# Edits to a minibinder against a PadR N-terminal domain protein

The target is the transcription regulator PadR N-terminal domain-containing protein from Erythrobacteraceae.

Target sequence: MPSPLTHHESHILAIIRKWQPVTAYFVRKAIPRSLATTFSDSPGSIYPAIERLKKRELIDTEPGPENARKSELLSCTAQGEEAAQTWITTIVHSDLLPEDPWRTRVLLSEGLTLHDRRLWLLAMRSAVAVELDRILARIEIATDRFELDALENARLTSDARTIWIDRLIARTLTDEPNQNPDKP

Starting binder sequence: EKTPYELLQIYLDGDYDELEAELAKMSSDAIGQLQYFFRVLADGDDPDEEMREGYEGFYNYLKRYAASQ

Here is the predicted structure of the unmutated complex.
């Protein structure tokens, strides 16, 4: 009896569907460019997942060409095509508010001194600026229309984080260590 | 329609008239996807230097081709 695909298996299958026919090496190198930080691109993760997809008859193989080191080429079966499309188009509750570790850390940050809070927020602001530069550089050279659509989401997310962090910093500049004016 | 590996082989063989004829059959979206495909491979860590040079060379060829359209 087939079990549900994991998100990692579904991601790999969707890469194969989009670019087929492709080698497992291509899949491994494409994963970091998918803008997903939770999916491993290691050989120890990817190759077993591909073997499971083969066993489920979701992908087929054929001999590869010399300019791909004769590595086998992967393609979706009809069932693989359907499974990938279903994963892409399914909306689940956990997708509605994507996790942001910084959101959680801010929620739990009451104990920081004003000094440590300012240092932390400035470090976050610097990190976001660096990441935004990387995103903009990728947008400048992007040639796949769907890549551009995904990068737009990444760009807008970075912009929102920048605005959010700047507001938090501004609050530390107007706040004094005095948390409560003592009642006279 | 030729696969990215078949197109790569035409490039590596130096058959640029045939290559240009094949690329001319493709939409601008398809050319952009082909550029993405070889950018992924060119940015990889394939230990074979000749393979990396081939991917990078074809990627740069495609970029020039697209700019000339």

All structures and binding outcomes here were predicted by a model, and none was measured in an assay.

## 1. P4Q

The first mutant carried P4Q, in the binder's first helix, where Pro4 had no steady contact with the target. It brought a predicted gain and became the template. Gln4 hydrogen-bonded to the backbone of target Trp19 and Pro21. Proline has no hydrogen-bond donor, so the benefit probably came from glutamine's amide reaching this exposed backbone.

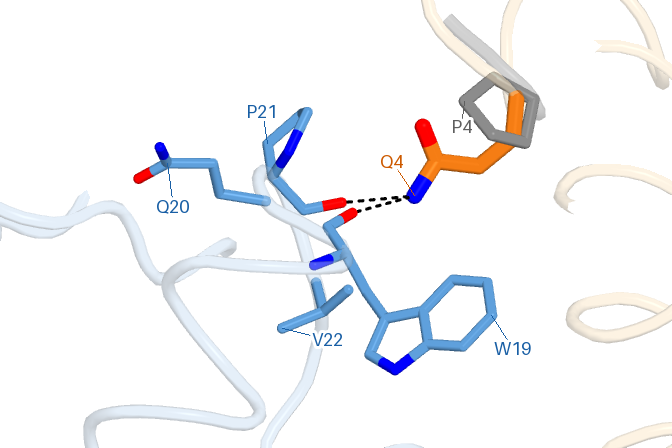
P4Q beside target Trp19, Gln20, Pro21 and Val22, with the old side chain in gray, the new one in orange and target residues in blue. These views use one predicted model apiece and draw its polar contacts as dashes; only those that persist from model to model count as bonds in the text.

## 2. T3N and Q33S

T3N changed a loop residue that rested against target Pro21. Q33S shortened a third-helix residue that lay against target Trp19 and hydrogen-bonded to the backbone of Lys18.

The pair gave a predicted gain, and both edits entered the template. Asn3 stayed against Pro21, Ser33 hydrogen-bonded to Trp19, and binder Asp29 came against target Arg145. A short polar side chain may fit better beside the tryptophan, though neither edit was tested alone.

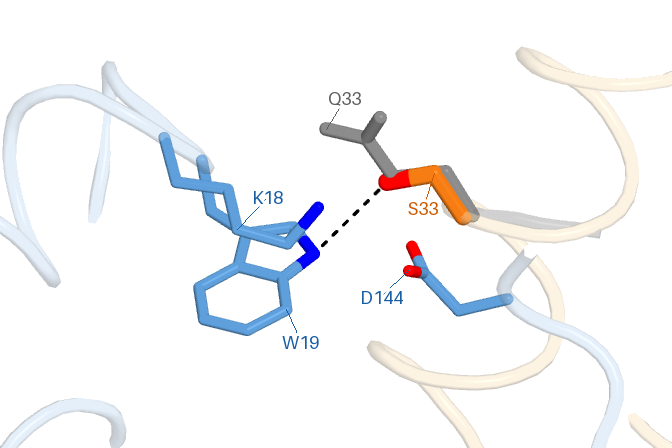
Q33S with target Lys18, Trp19 and Asp144.

## 3. G32F and Q35I

Both G32F and Q35I faced target Thr143 from the third helix. Binder Gly32 hydrogen-bonded to it through the backbone, and Gln35 leaned against it.

A large predicted loss followed, and the template was kept. Phe32 met Thr143 without the hydrogen bond, and Ile35 only grazed it. Binder Asp29 lost its salt bridge to target Arg145, although binder Arg39 gained one to Glu147. The ring may have pushed the helix away from the Thr143 loop, but the branched isoleucine could share the blame.

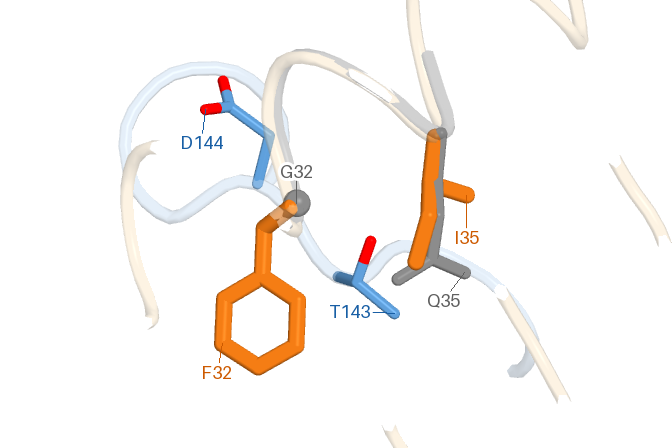
G32F and Q35I with target Thr143 and Asp144.

## 4. G32A

G32A added just a methyl group where binder Gly32 made its backbone hydrogen bond to target Thr143. This mutant was set aside after a predicted loss. Ala32 touched Thr143, but neither it nor binder Tyr36 kept a backbone hydrogen bond to that residue. Alanine usually suits a helix better than glycine, so the result suggests that the helix sat too close to the target for any side chain here.

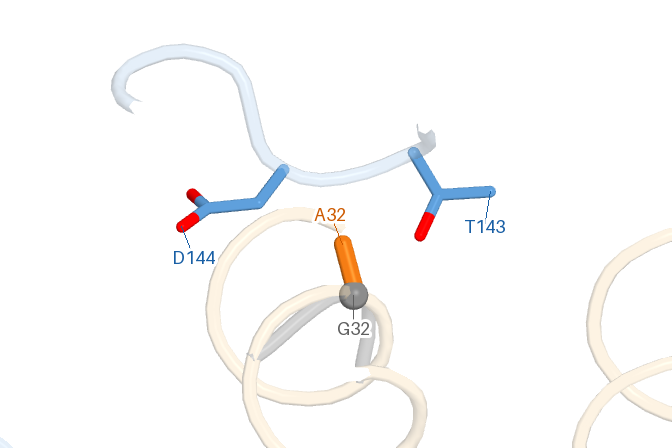
G32A with target Thr143 and Asp144.

## 5. F37Y

F37Y put a hydroxyl on binder Phe37, a third-helix residue nestled among target Trp19, Val22 and Phe26. The result was a predicted loss, so phenylalanine stayed. Tyr37 touched the same residues, while binder Val40 slipped off target Ala30. The hydroxyl made no hydrogen bond to the target, and burying it in a hydrophobic patch was probably costly.

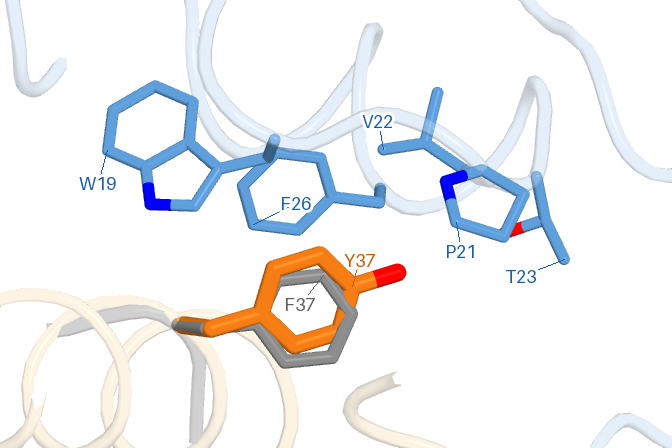
F37Y among target Trp19, Pro21, Val22, Thr23 and Phe26.

## 6. Y11F and M51L

Y11F altered a first-helix residue with no steady target contact, and M51L a fourth-helix residue that lay against target Asn67. Predicted binding was essentially unchanged, and neither edit was kept.

Phe11 stayed out of the interface, while Leu51 touched target Asn67 and Arg69. Binder Tyr55 gained a hydrogen bond to the backbone of Asn67, but Ser33 lost one to target Trp19. These changes may have offset each other.

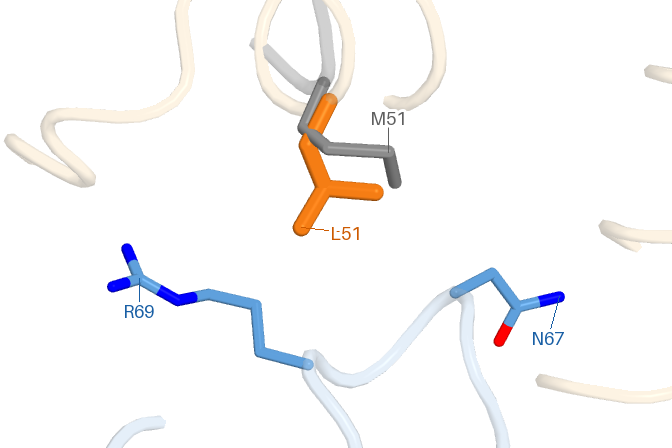
M51L with target Asn67 and Arg69.

## 7. F37V

F37V replaced the binder ring that touched target Trp19, Val22 and Phe26 with a small, branched side chain. It produced a predicted loss and was dropped. Val37 still met both aromatic residues but no longer reached Val22. Together with the tyrosine result, this suggested that the site needed a side chain both large and nonpolar.

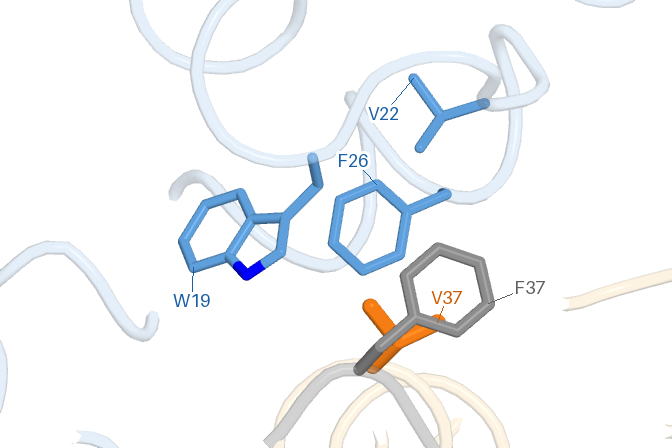
F37V with target Trp19, Val22 and Phe26.

## 8. F58T

F58T lay in the binder's fourth helix, where Phe58 made no steady target contact. A predicted gain made this mutant the template.

Thr58 also stayed clear of the target. Elsewhere, binder Tyr5 reached target Val22 and Ser33 added a backbone hydrogen bond to Trp19, while contacts with target Arg145 and Thr143 were lost. The binder's helices may have settled differently, but the contacts did not clearly explain the gain.

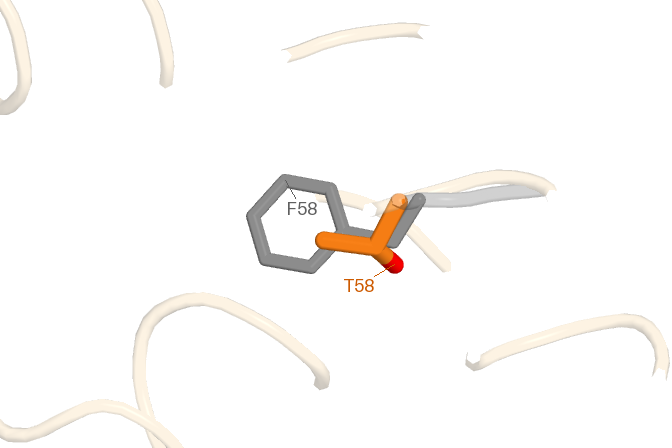
F58T, with no target residue near enough to show.

## 9. V40A

V40A trimmed a third-helix residue that sat among target Phe26, Lys29, Ala30 and Arg33. The predicted loss was large, and valine was retained. Ala40 only brushed Phe26, Lys29 and Arg33, and binder Phe37 lost target Val22. Valine's methyl groups had probably filled the space between the Phe26 ring and the aliphatic stems of the basic residues.

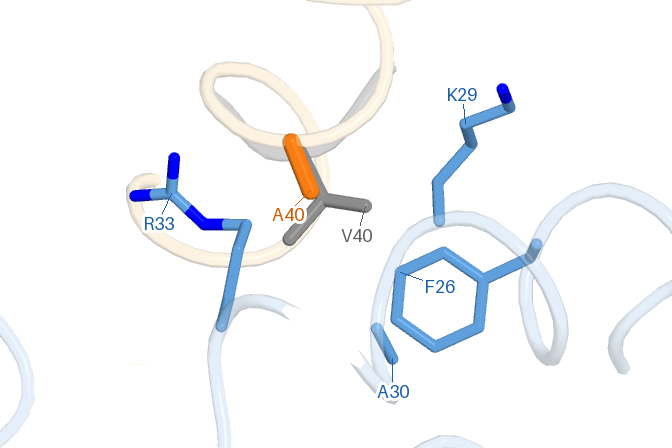
V40A with target Phe26, Lys29, Ala30 and Arg33.

## 10. S33G and L41S

This mutant combined S33G and L41S in the third helix. Binder Ser33 had hydrogen-bonded to target Trp19, and Leu41 had rested against target Tyr25 and Phe26. It suffered a large predicted loss, leaving the template as it was.

Gly33 made only faint contact with target Trp19 and Asp144. Ser41 formed a backbone hydrogen bond to Tyr25 but gave up the hydrophobic packing, and binder Asp45 and Asp46 lost their hydrogen bonds to Tyr25. Uncovering the aromatic patch was a likely cause, although glycine may also have loosened the helix.

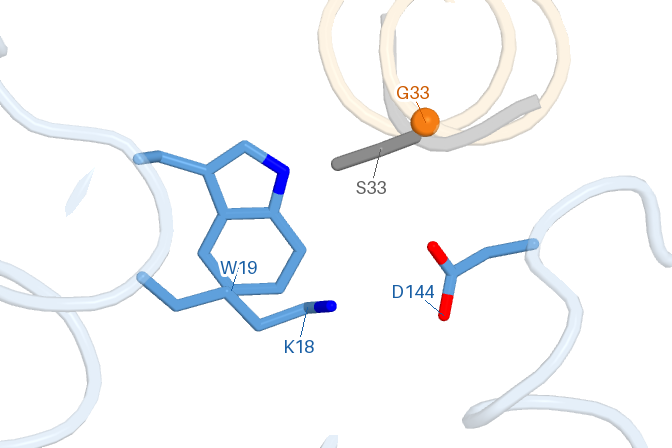
S33G with target Lys18, Trp19 and Asp144.

## 11. G32A and G44M

G32A returned at the binder's backbone contact with target Thr143, now with G44M at a loop glycine that skimmed target Tyr25 and Lys29. Together they caused a large predicted loss and were discarded.

Ala32 touched Thr143 and this time kept its hydrogen bond, while Met44 lay against Tyr25. Binder Tyr36 lost target Asp144, and binder Asp45 lost its hydrogen bonds to Tyr25. G32A alone had cost less on an earlier template, so methionine's bulk may have added to the crowding.

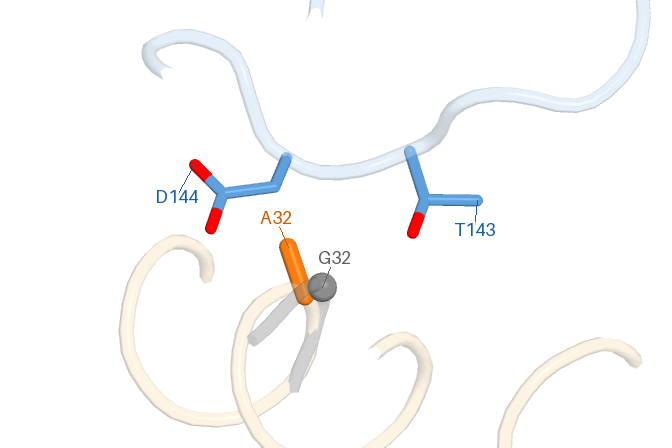
G32A with target Thr143 and Asp144.

## 12. Y36I and Y55W

Y36I replaced a third-helix residue that touched target Trp19, Asp144 and Glu147 and hydrogen-bonded to the backbone of Arg33. Y55W enlarged a fourth-helix residue that just grazed target Asn67. The prediction showed neither gain nor loss, and the template stood.

Ile36 kept the packing without the hydrogen bond, and Trp55 only brushed target Arg69. Binder Tyr5 shifted from target Val22 and Thr23 toward Pro21. Hydrophobic bulk at position 36 may have mattered more than the hydroxyl.

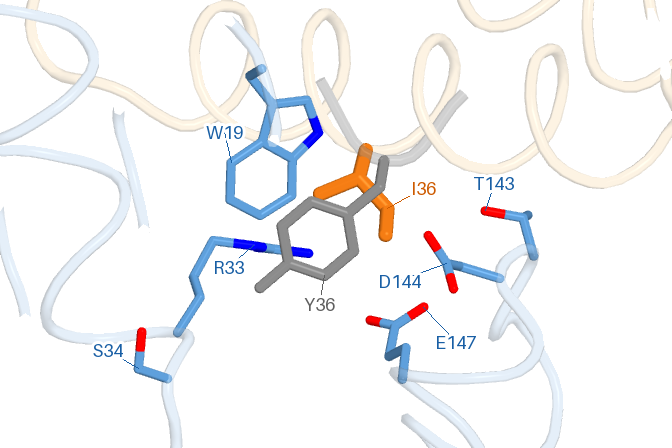
Y36I with target Trp19, Arg33, Ser34, Thr143, Asp144 and Glu147.

## 13. Q35M and G44A

Q35M changed the binder residue leaning on target Thr143, and G44A the loop glycine that skimmed target Tyr25 and Lys29. This mutant earned a predicted gain and took over as the template.

Met35 stayed against Thr143 and Ala44 settled against Lys29, although binder Asp45 and Asp46 lost their hydrogen bonds to Tyr25. Flexible methionine may suit the threonine's methyl group, and alanine may add packing without crowding the loop. The credit could not be divided between them.

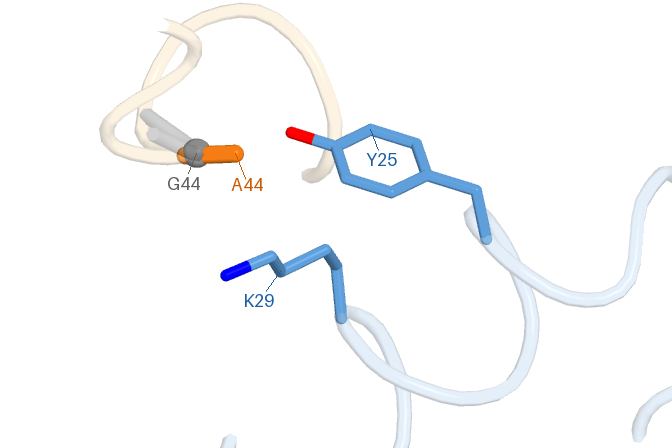
G44A with target Tyr25 and Lys29.

## 14. L12I

L12I swapped a first-helix leucine, which had no steady target contact, for its isomer. Predicted binding held level, and leucine was kept. Ile12 made no steady contact either, though binder Val40 now touched target Arg33. So conservative an edit outside the interface probably disturbed little.

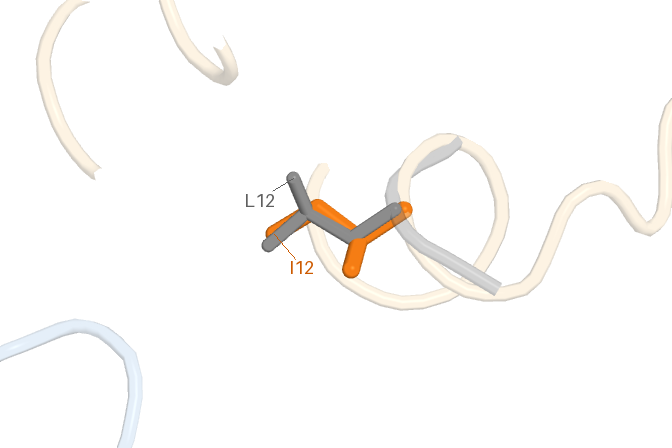
L12I, with no target residue within drawing range.

## 15. S68A

S68A removed a hydroxyl near the binder's C-terminus, where Ser68 had no steady target contact. It made no appreciable predicted difference and was not adopted. Ala68 likewise stayed off the target, which probably explains the neutral result.

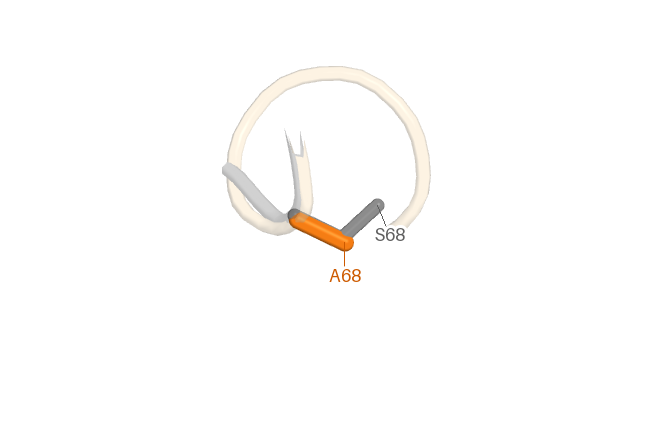
S68A, with no target residue close enough to appear.

## The resulting design

The best design was the mutant from section 13, carrying T3N, P4Q, Q33S, Q35M, G44A and F58T. It showed a large predicted gain over the start, and its interface was modelled with confidence.

Final binder sequence: EKNQYELLQIYLDGDYDELEAELAKMSSDAIGSLMYFFRVLADADDPDEEMREGYEGTYNYLKRYAASQ

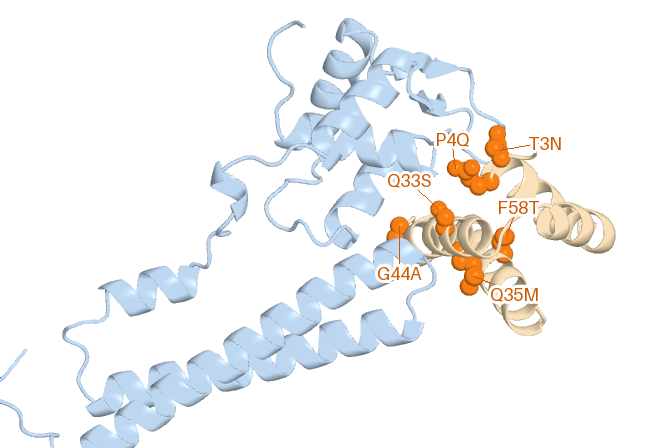
The final complex, with the target in pale blue, the binder in pale orange and side chains that differ from the start as orange spheres.

## What this target wants from a binder

The predictions favored a helix laid across the target's hydrophobic patch of Trp19, Val22, Tyr25 and Phe26. Binder Phe37 and Val40 had the clearest support: position 37 needed a large nonpolar ring, and position 40 more bulk than alanine. Leu41 probably belonged to the same core, while position 36 tolerated isoleucine in a paired edit.

Around that core, the predictions favored glycine at binder position 32, against target Thr143, and a hydrogen-bond donor such as glutamine at position 4, facing the backbone of target Trp19 and Pro21. Ser33, Met35 and Ala44 were favored only as parts of pairs, and Thr58 helped without touching the target. Binder Tyr5, Leu8 and Gln9 held the target's Asn67 loop, and binder Asp29, Asp43, Asp45 and Asp46 paired with target Arg145, Arg33, Lys29 and Arg69, respectively, but none of these was edited.

The predictions argued against any side chain at binder position 32, a hydroxyl at 37, and smaller residues at 37 or 40. Less certainly, they also disfavored a small polar residue at 41 and a long side chain at 44.